Mutations in a minibinder against a YcfA-like protein

The starting design is a 94-residue helical minibinder that lays its first and fourth helices across the strands and an adjoining loop of a YcfA-like protein from Thermaceae, possibly a single domain of it. Binding is judged throughout from the interfaces of predicted structures, so both structures and outcomes are computed rather than measured.

Target sequence: MDGREELLARVRARVARCSWDEFLDLAEAYGFSLHVGKGSRRRLSHKSGLVVSVHEPHPRSKPVHPEAVKALLRAIERLEDET

Starting design: SGEEFRRRFEDRLLEMSREAAESPAFRRRFLRVAEAMAYRFLGGRAEEALRKYEEARRAGMGPGELAAILALFMMEIVDDSDEEELRRFYREYL

Predicted structure:
């Protein structure tokens, strides 16, 4: 099984409890690049023109905000539909 | 609220970035919006910031990557700029 598909399934099942490391691993696996903004603001970009905004949780033990996780999942679904 | 407006601004930029990835004509318009924003909010530093886009274009980056570069650039300006100035810019250009 493709490791990124396994990670995608795990994140889909746990939107409210996605860690920062899982979030970034998933994004990187699907070709997103991380851009560091001011404070906790981060953005993911993809060569297709997609961008996802997110705040890095502080402390990192806190989950990523569910709306940002949903936004990444929607962006990935769009990429899969285009292939 | 100001947070809601900034989110709407970013959502509009994302929408435009997707269209810019697919349309060379729209990408040129998107670049002109980015240029206007750079000069309005960055002043004398606008040309250096825009040079990074031109370097990427000359290096042969694809249209989606170029569109994303412009969107990220403008989103950073949205983060750092005064809300009332952003609202005026939005009404004028977006």
């Amino acid at each position: 099984m493709d490791g990124r598909e396994e990670l995608l399934a795990r994140v889909r099942a746990r939107v409210a409890r996605c860690s920062w490391d899982e979030f970034l691993d998933l994004a990187e696996a699907y070709g997103f690049s991380l851009h560091v903004g001011k404070g906790s603001r981060r953005r993911l970009s993809h060569k297709s023109g997609l961008v996802v905004s997110v705040h890095e949780p502080h402390p990192r033990s806190k989950p990523v905000h569910p709306e940002a996780v949903k936004a990444l999942l929607r962006a990935i679904e769009r990429l899969e539909d285009e292939t | 609220s100001g947070e809601e407006f900034r989110r709407r601004f970013e959502d509009r930029l994302l929408e435009m970035s997707r269209e810019a990835a697919e349309s060379p004509a729209f990408r040129r318009r998107f670049l002109r919006v980015a240029e206007a924003m750079a000069y309005r909010f960055l002043g004398g530093r606008a040309e250096e910031a825009l040079r990074k886009y031109e370097e990427a274009r000359r290096a042969g980056m694809g249209p989606g990557e170029l569109a994303a570069i412009l969107a990220l650039f403008m989103m950073e300006i949205v983060d750092d700029s005064d809300e009332e100035e952003l609202r005026r810019f939005y009404r004028e250009y977006l």

On binder helix 1, Glu10 forms a salt bridge with target Arg43 and a hydrogen bond with Ser53. Binder Leu14 rests on target Leu50 and Val51, Ser17 hydrogen-bonds to the backbone of target Gly49, and Arg18 lies against the like-charged target Arg78. On helix 4, Glu65 meets target Lys47, Ala68 covers target Gly49, and Leu72 and Met75 together contact target His35, Arg43, Ser45 and Val51. Binder Asp79 pairs with target Arg41 and Arg43, and Asp80 with target Lys38.

Each mutant is made from, and compared with, the reference, meaning the best design up to that point. Mutated positions always belong to the binder.

Mutant 1. Asparagine takes the place of Ala71, a helix 4 residue that only grazes target Val51. Computed binding goes down, and the mutation is dropped. The complex has no reliable predicted arrangement, so new contacts cannot be read. A larger, polar amide probably fits poorly beside a nonpolar valine, where it would shed water without finding a hydrogen-bonding partner.

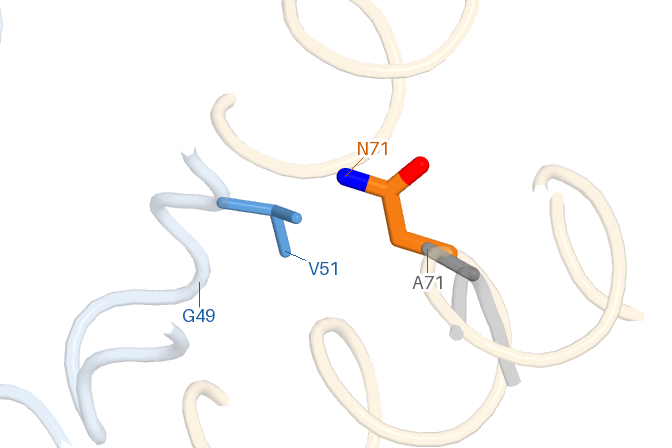
Asparagine in place of Ala71 near target Gly49 and Val51, with the old side chain in gray, the new one in orange and target residues in blue. Only one of the repeated predictions is pictured each time, with dashes for its possible hydrogen bonds; the text follows the consensus of the predictions, so the two can differ.

Mutant 2. This mutant has alanine in place of Phe26, which lies in helix 2 and has no lasting contact with the target. The result is a large fall in computed binding, and Phe26 stays. The binder can no longer be placed with confidence. Interface contacts do not explain this, but the ring may support the binder's own core and so hold the contacting helices in position.

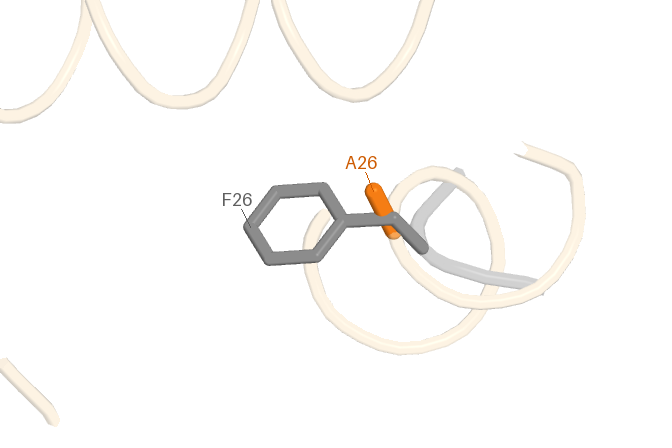
Alanine in place of Phe26, with the mutant overlaid on the reference pose and no target residue near enough to draw.

Mutant 3. Two mutations come together: arginine in place of Glu22 on helix 1, and valine in place of Ala68 on helix 4. Glu22 has no regular target partner, while Ala68 sits on target Gly49. Computed binding goes up, and the double mutant becomes the reference. Arg22 forms a salt bridge with target Glu82, and Val68 reaches target Ser45 as well as Gly49. Better charge pairing and fuller packing over small target residues are both plausible causes, and their shares cannot be separated.

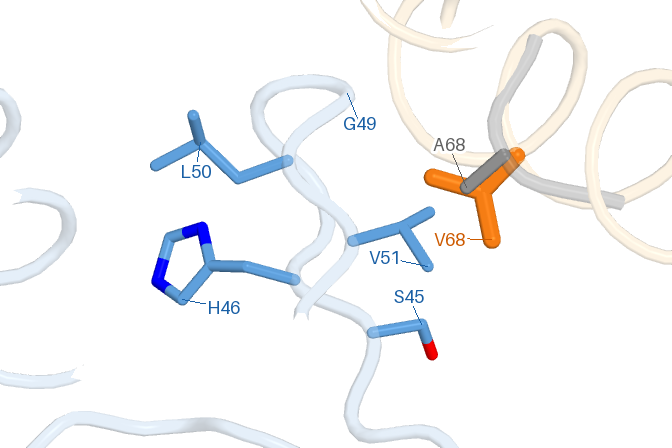
Valine in place of Ala68, shown with target Ser45, His46, Gly49, Leu50 and Val51.

Mutant 4. Tyrosine replaces Ser17, and glutamate returns in place of Arg22. In the reference, these helix 1 residues supply the hydrogen bond to the target Gly49 backbone and the salt bridge to target Glu82. Computed binding goes down sharply, and neither mutation is kept. No dependable pose emerges. Tyrosine may be too bulky for a spot so near the target backbone, and glutamate would face a like charge, but the pair does not show which matters more.

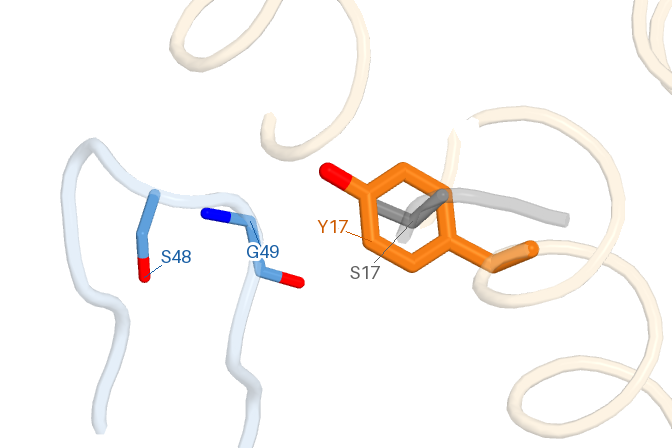
Tyrosine in place of Ser17, beside target Ser48 and Gly49.

Mutant 5. On helix 4, methionine stands in place of Leu72 and aspartate in place of Glu76. Leu72 now lies against target His35, Arg43 and Val51, and Glu76 has a salt bridge to target Arg43. A steep drop in computed binding follows, leaving the reference as it is. The binder's placement is uncertain. Flexible methionine may fill the site less well than branched leucine, or the shorter acid may alter the pairing with the arginine; this mutant alone cannot decide.

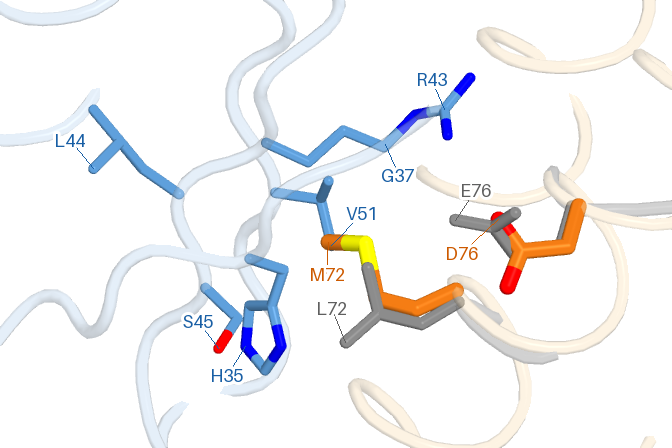
Methionine in place of Leu72 and aspartate in place of Glu76, overlaid on the reference pose near target His35, Arg43, Ser45 and Val51.

Mutant 6. Isoleucine is put in place of Val33, a helix 2 residue away from the interface. Computed binding holds about level, and the reference keeps valine. Ile33 likewise finds no target partner. One extra carbon on a similarly branched, nonpolar side chain appears easy to accommodate here.

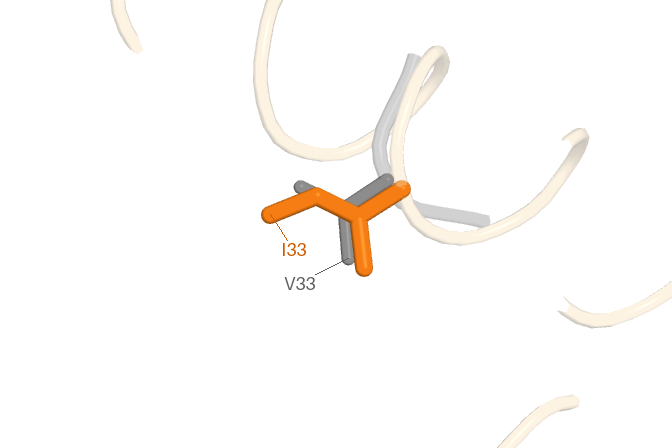
Isoleucine in place of Val33, with no target residue close enough to be shown.

Mutant 7. Asparagine replaces Gly64 on helix 4, where the binder lightly brushes the target stretch from His46 to Gly49. Computed binding goes down by a wide margin, so glycine remains. Asn64 presses on target Ser48, while helix 1 loses the Ser17 hydrogen bond to target Gly49 and the contacts of Leu14 and Arg18 with target Leu50. The added side chain seems to act as a wedge, holding the target loop away from the binder.

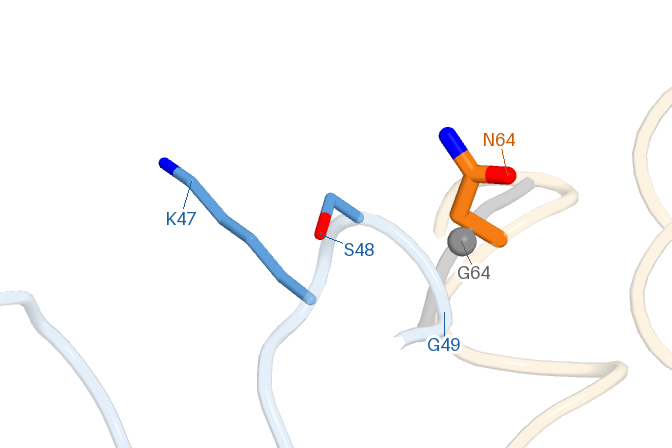
Asparagine in place of Gly64, next to target Lys47, Ser48 and Gly49.

Mutant 8. The same Gly64, close to the target loop, is changed to proline. Here computed binding goes down, though less than with asparagine, and the mutation is discarded. Pro64 also leans on target Ser48, and the same three helix 1 contacts disappear. Since two chemically different residues cause the same losses, lack of room is the likely common cause.

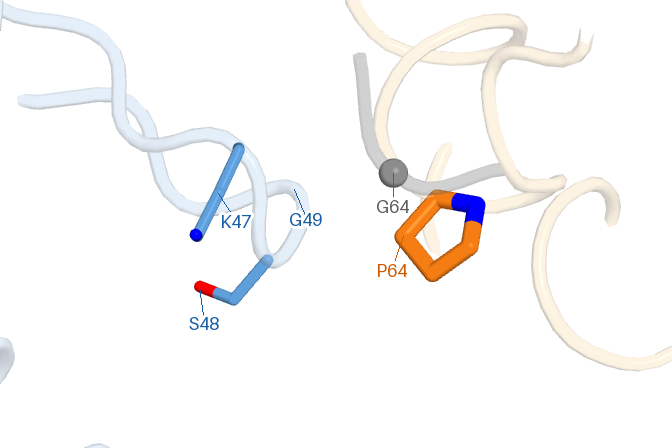
Proline in place of Gly64, with target Lys47, Ser48 and Gly49.

Mutant 9. Phenylalanine is introduced in place of Leu72, the helix 4 residue seated on target His35, Arg43 and Val51. The mutant shows a large loss of computed binding and is set aside. Its pose is too uncertain to assign contacts. Both residues are hydrophobic, so shape is the probable issue: a broad, rigid ring may not fit where leucine lies against the target's strands.

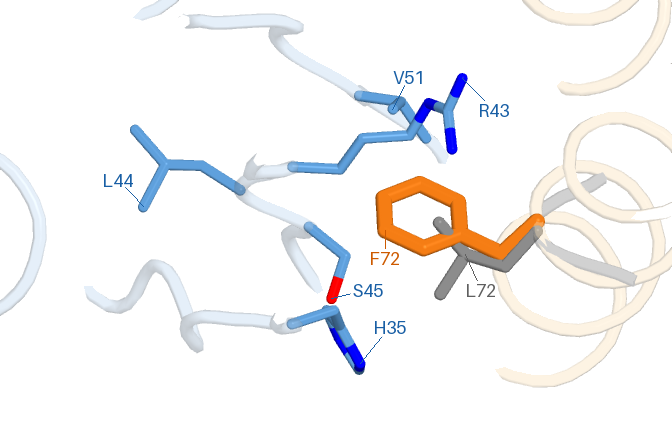
Phenylalanine in place of Leu72, overlaid on the reference pose with target His35, Arg43, Ser45 and Val51.

Mutant 10. Helix 4 receives isoleucine in place of Met75 and serine in place of Asp79. Met75 contacts target Arg43 and Val51, and Asp79 forms salt bridges with target Arg41 and Arg43. Computed binding goes far down, and both original residues stay. The prediction settles on no trustworthy arrangement. Serine cannot balance two positive charges, and isoleucine lacks the reach and flexibility of methionine, so either mutation or both could be responsible.

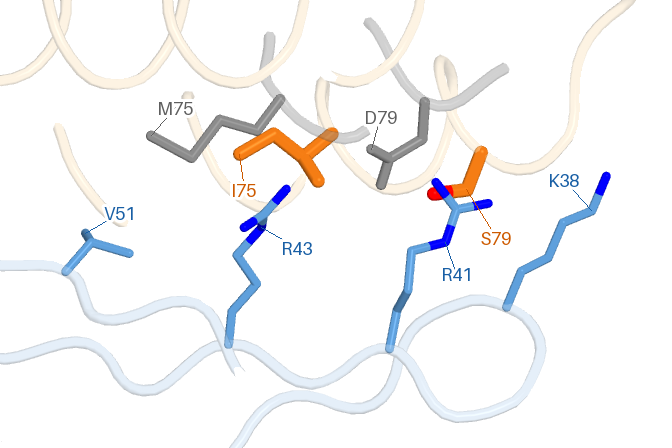
Isoleucine in place of Met75 and serine in place of Asp79, with target Lys38, Arg41, Arg43 and Val51.

Mutant 11. Arginine takes the place of Tyr39 on helix 2, a position with no persistent target contact. With this mutation computed binding goes up, and Arg39 enters the reference. The arginine does not engage the target either, although binder Glu10 gains a second salt bridge, to target Arg41. The effect is presumably indirect, perhaps a small adjustment among the binder's helices, and the contacts do not establish its cause.

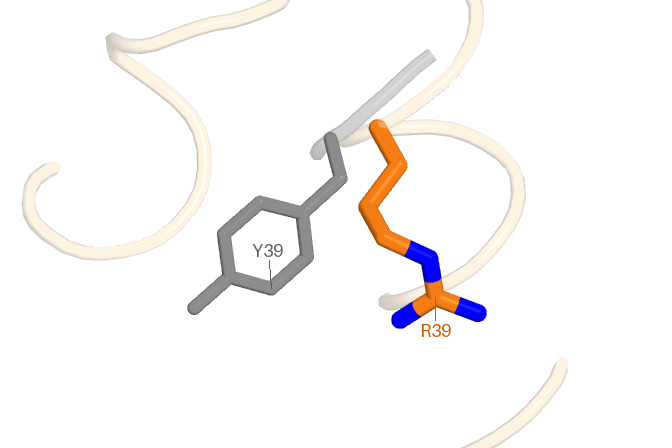
Arginine in place of Tyr39, with no target residue within drawing range.

Mutant 12. Glycine replaces Ala21, a helix 1 residue in marginal contact with target Ser48 and Gly49. Computed binding goes down heavily, and alanine is retained. Gly21 loses that light contact, and the bridge from binder Glu10 to target Arg41 disappears. These changes look small for such a drop. Glycine's tendency to loosen helices may add to the cost of removing the methyl group.

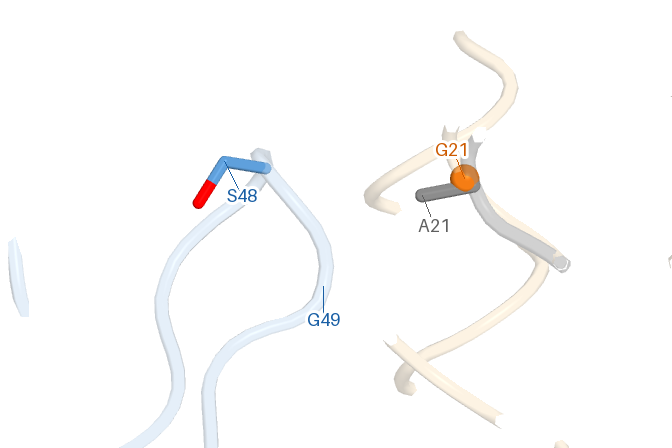
Glycine in place of Ala21, near target Ser48 and Gly49.

Mutant 13. Aspartate in place of Glu76 is now tested alone; in the current reference this helix 4 glutamate only skims target Arg43. Computed binding is essentially unchanged, and the mutation is not adopted. Asp76 forms a salt bridge with target Arg43 and both touches and hydrogen-bonds to target His35. Meanwhile binder Arg18 loses its packing against target Arg78, and Asp80 its packing against target Lys38, so gains and losses may cancel. This tolerance points to Met72 as the likelier problem in mutant 5, although the reference has changed since then.

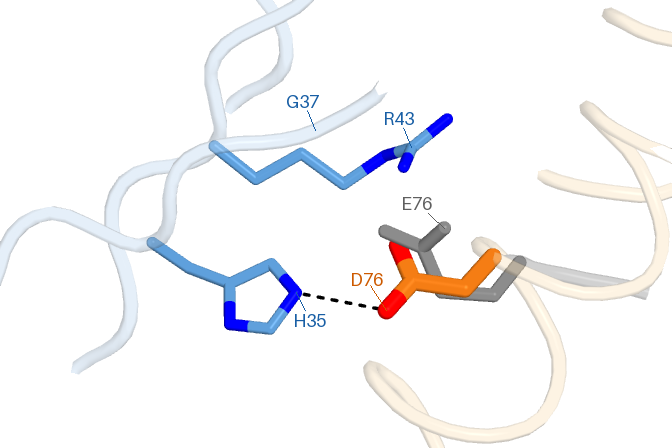
Aspartate in place of Glu76, shown with target His35, Gly37 and Arg43.

Mutant 14. This mutant combines tyrosine in place of Glu65 with arginine in place of Glu76, both on helix 4. Glu65 lies against target Lys47 and shares a backbone-to-backbone hydrogen bond with it, while Glu76 is at the edge of target Arg43. Computed binding goes down markedly, and the pair is rejected. Tyr65 keeps the backbone bond but not the packing, and Arg76 hydrogen-bonds to the backbone of target Val36. Binder Asp80 loses its salt bridge and packing with target Lys38, and Leu14 parts from target Leu50. Removing two acids and adding a base probably suits this positively charged surface poorly, though neither mutation is isolated here.

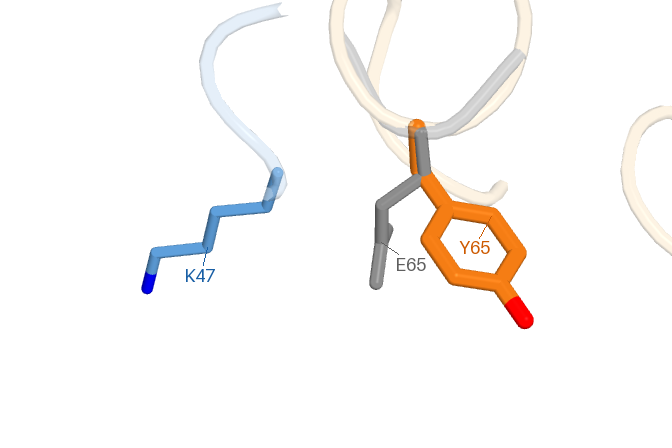
Tyrosine in place of Glu65, beside target Lys47.

Mutant 15. Arginine in place of Leu42, a helix 2 residue clear of the target, is paired with aspartate in place of Glu76, which borders target Arg43. There is no appreciable change in computed binding, and the reference stands. Arg42 stays out of the interface, and Asp76 again engages target His35 and Arg43. The losses of mutant 13 recur, along with loss of the bridge from binder Glu10 to target Arg41. As Asp76 alone is about neutral, Arg42 appears to matter little.

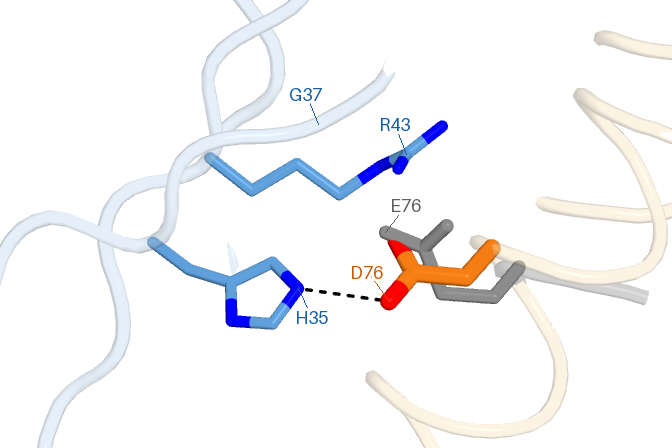
Aspartate in place of Glu76 in the double mutant, with target His35, Gly37 and Arg43.

Mutant 16. Glutamate replaces Arg29 on helix 2, reversing the charge of a residue that has no stable target contact. Computed binding stays roughly where it was, and Arg29 is left in place. Glu29 is also out of contact. The bridge from binder Glu10 to target Arg41 is lost at little cost, which suggests that it is dispensable and may not explain the outcomes of mutants 11 and 12.

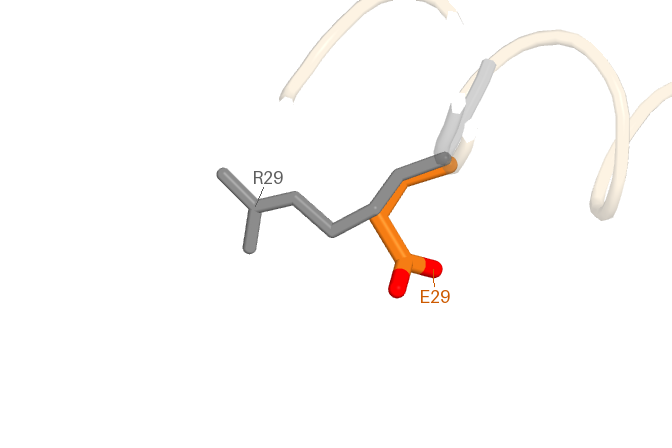
Glutamate in place of Arg29, with no target residue near enough to appear.

Mutant 17. Aspartate is placed at Glu10, the helix 1 residue that bridges target Arg41 and Arg43 and hydrogen-bonds to target Ser53. Computed binding goes down a long way, so glutamate is kept. Asp10 retains both salt bridges but loses the bond to the serine, and the binder shifts on the target. Binder Asp79 gains packing on target Lys38 as Asp80 loses it, while Leu14 leaves target Leu50 and Leu72 leaves target Val51. The shorter side chain may reach the arginines only by pulling the interface out of register.

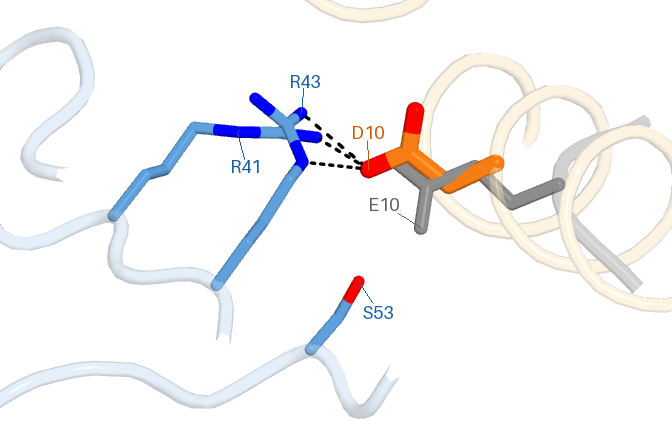
Aspartate in place of Glu10, with target Arg41, Arg43 and Ser53.

Mutant 18. Tyrosine in place of Glu65, the helix 4 partner of target Lys47, is examined by itself. Again the fall in computed binding is large, and Glu65 remains. The backbone hydrogen bond survives, but packing against the lysine does not. Glutamate probably provides both a close fit and a favorable charge that tyrosine lacks. This mutation could suffice to explain mutant 14, leaving the effect of Arg76 unresolved.

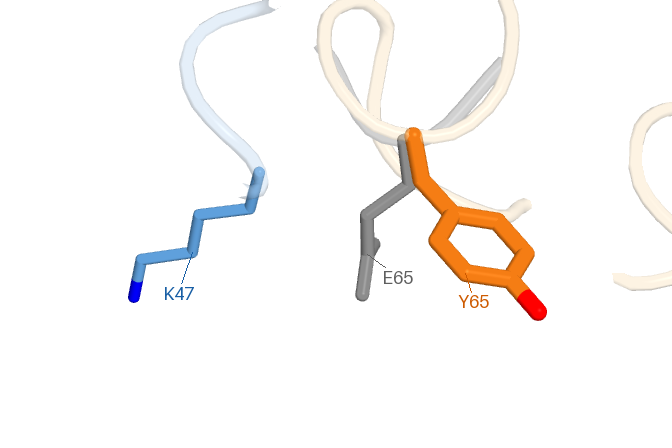
Tyrosine in place of Glu65 as a single mutation, next to target Lys47.

Mutant 19. Lysine takes the place of Leu14, which rests on target Leu50 and Val51 from helix 1. Computed binding goes up strongly, and this mutant becomes the reference. Lys14 keeps the contact with target Val51, gives up Leu50 and adds a hydrogen bond to target Ser53. Binder Arg18 leaves its packing on target Arg78, settles on target Gly49 and hydrogen-bonds to the Ser48 backbone. Binder Glu10 loses target Arg41, and Leu72 loses target Val51. Lysine likely suits this mixed surface because its carbon chain covers the valine while its amino group reaches the serine, and the repositioned Arg18 may help as well.

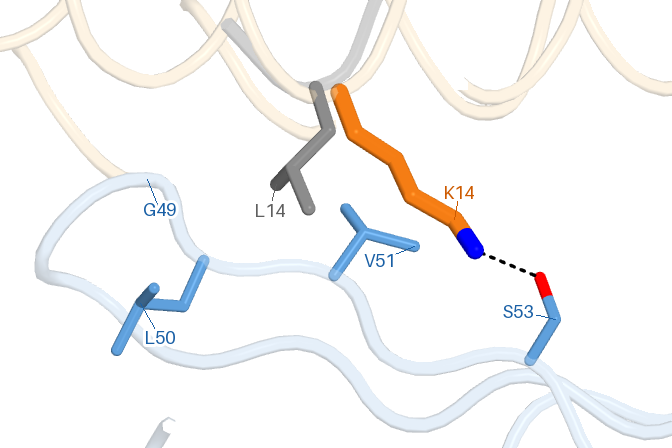
Lysine in place of Leu14, shown with target Gly49, Leu50, Val51 and Ser53.

The best design overall is mutant 19, which carries Lys14, Arg22, Arg39 and Val68. Its computed binding is far above that of the starting design, and its interface is predicted with confidence. In this model the salt bridge to target Glu82 comes from binder Arg18, and Arg22 is not among the steady contacts.

Final design: SGEEFRRRFEDRLKEMSREAARSPAFRRRFLRVAEAMARRFLGGRAEEALRKYEEARRAGMGPGELAVILALFMMEIVDDSDEEELRRFYREYL

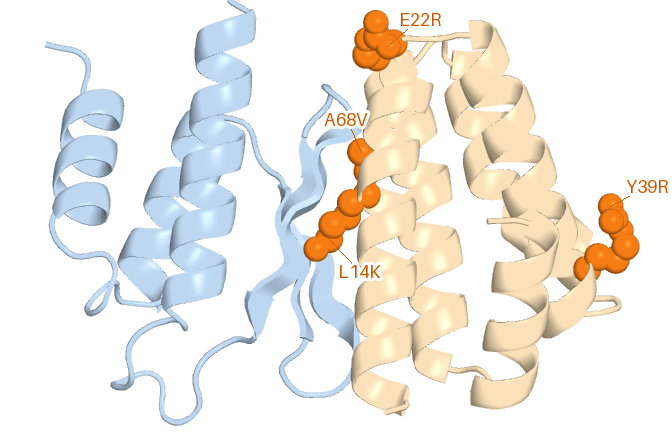
The whole final complex, with the target in pale blue, the binder in pale orange and the side chains that differ from the start as orange spheres.

For this target, the predictions favor acidic binder residues facing its basic side chains: a full-length glutamate at 10 for target Arg43 and Ser53, glutamate at 65 against target Lys47, and aspartates at 79 and 80 for target Arg41, Arg43 and Lys38. Position 76 accepts either acid. Between these charges they favor nonpolar residues of moderate size on helix 4, namely Val68, Leu72 and Met75, although 68, 75 and 79 are tested only in pairs of mutations and 80 not at all. On helix 1, lysine is preferred to leucine at 14, where it meets both target Val51 and Ser53, while Ser17 and Arg18 hydrogen-bond to the backbone at target Gly49 and Ser48.

The predictions also favor leaving glycine at 64 and alanine at 21 and 71, where the two proteins come close. They weigh against bulk at the target loop, aromatic rings at 65 or 72, a shortened acid at 10, and removal of the Phe26 ring. Away from the interface, helix 2 tolerates the mutations tried at 29, 33 and 42, and arginine at 39 raises computed binding for reasons the contacts leave unclear.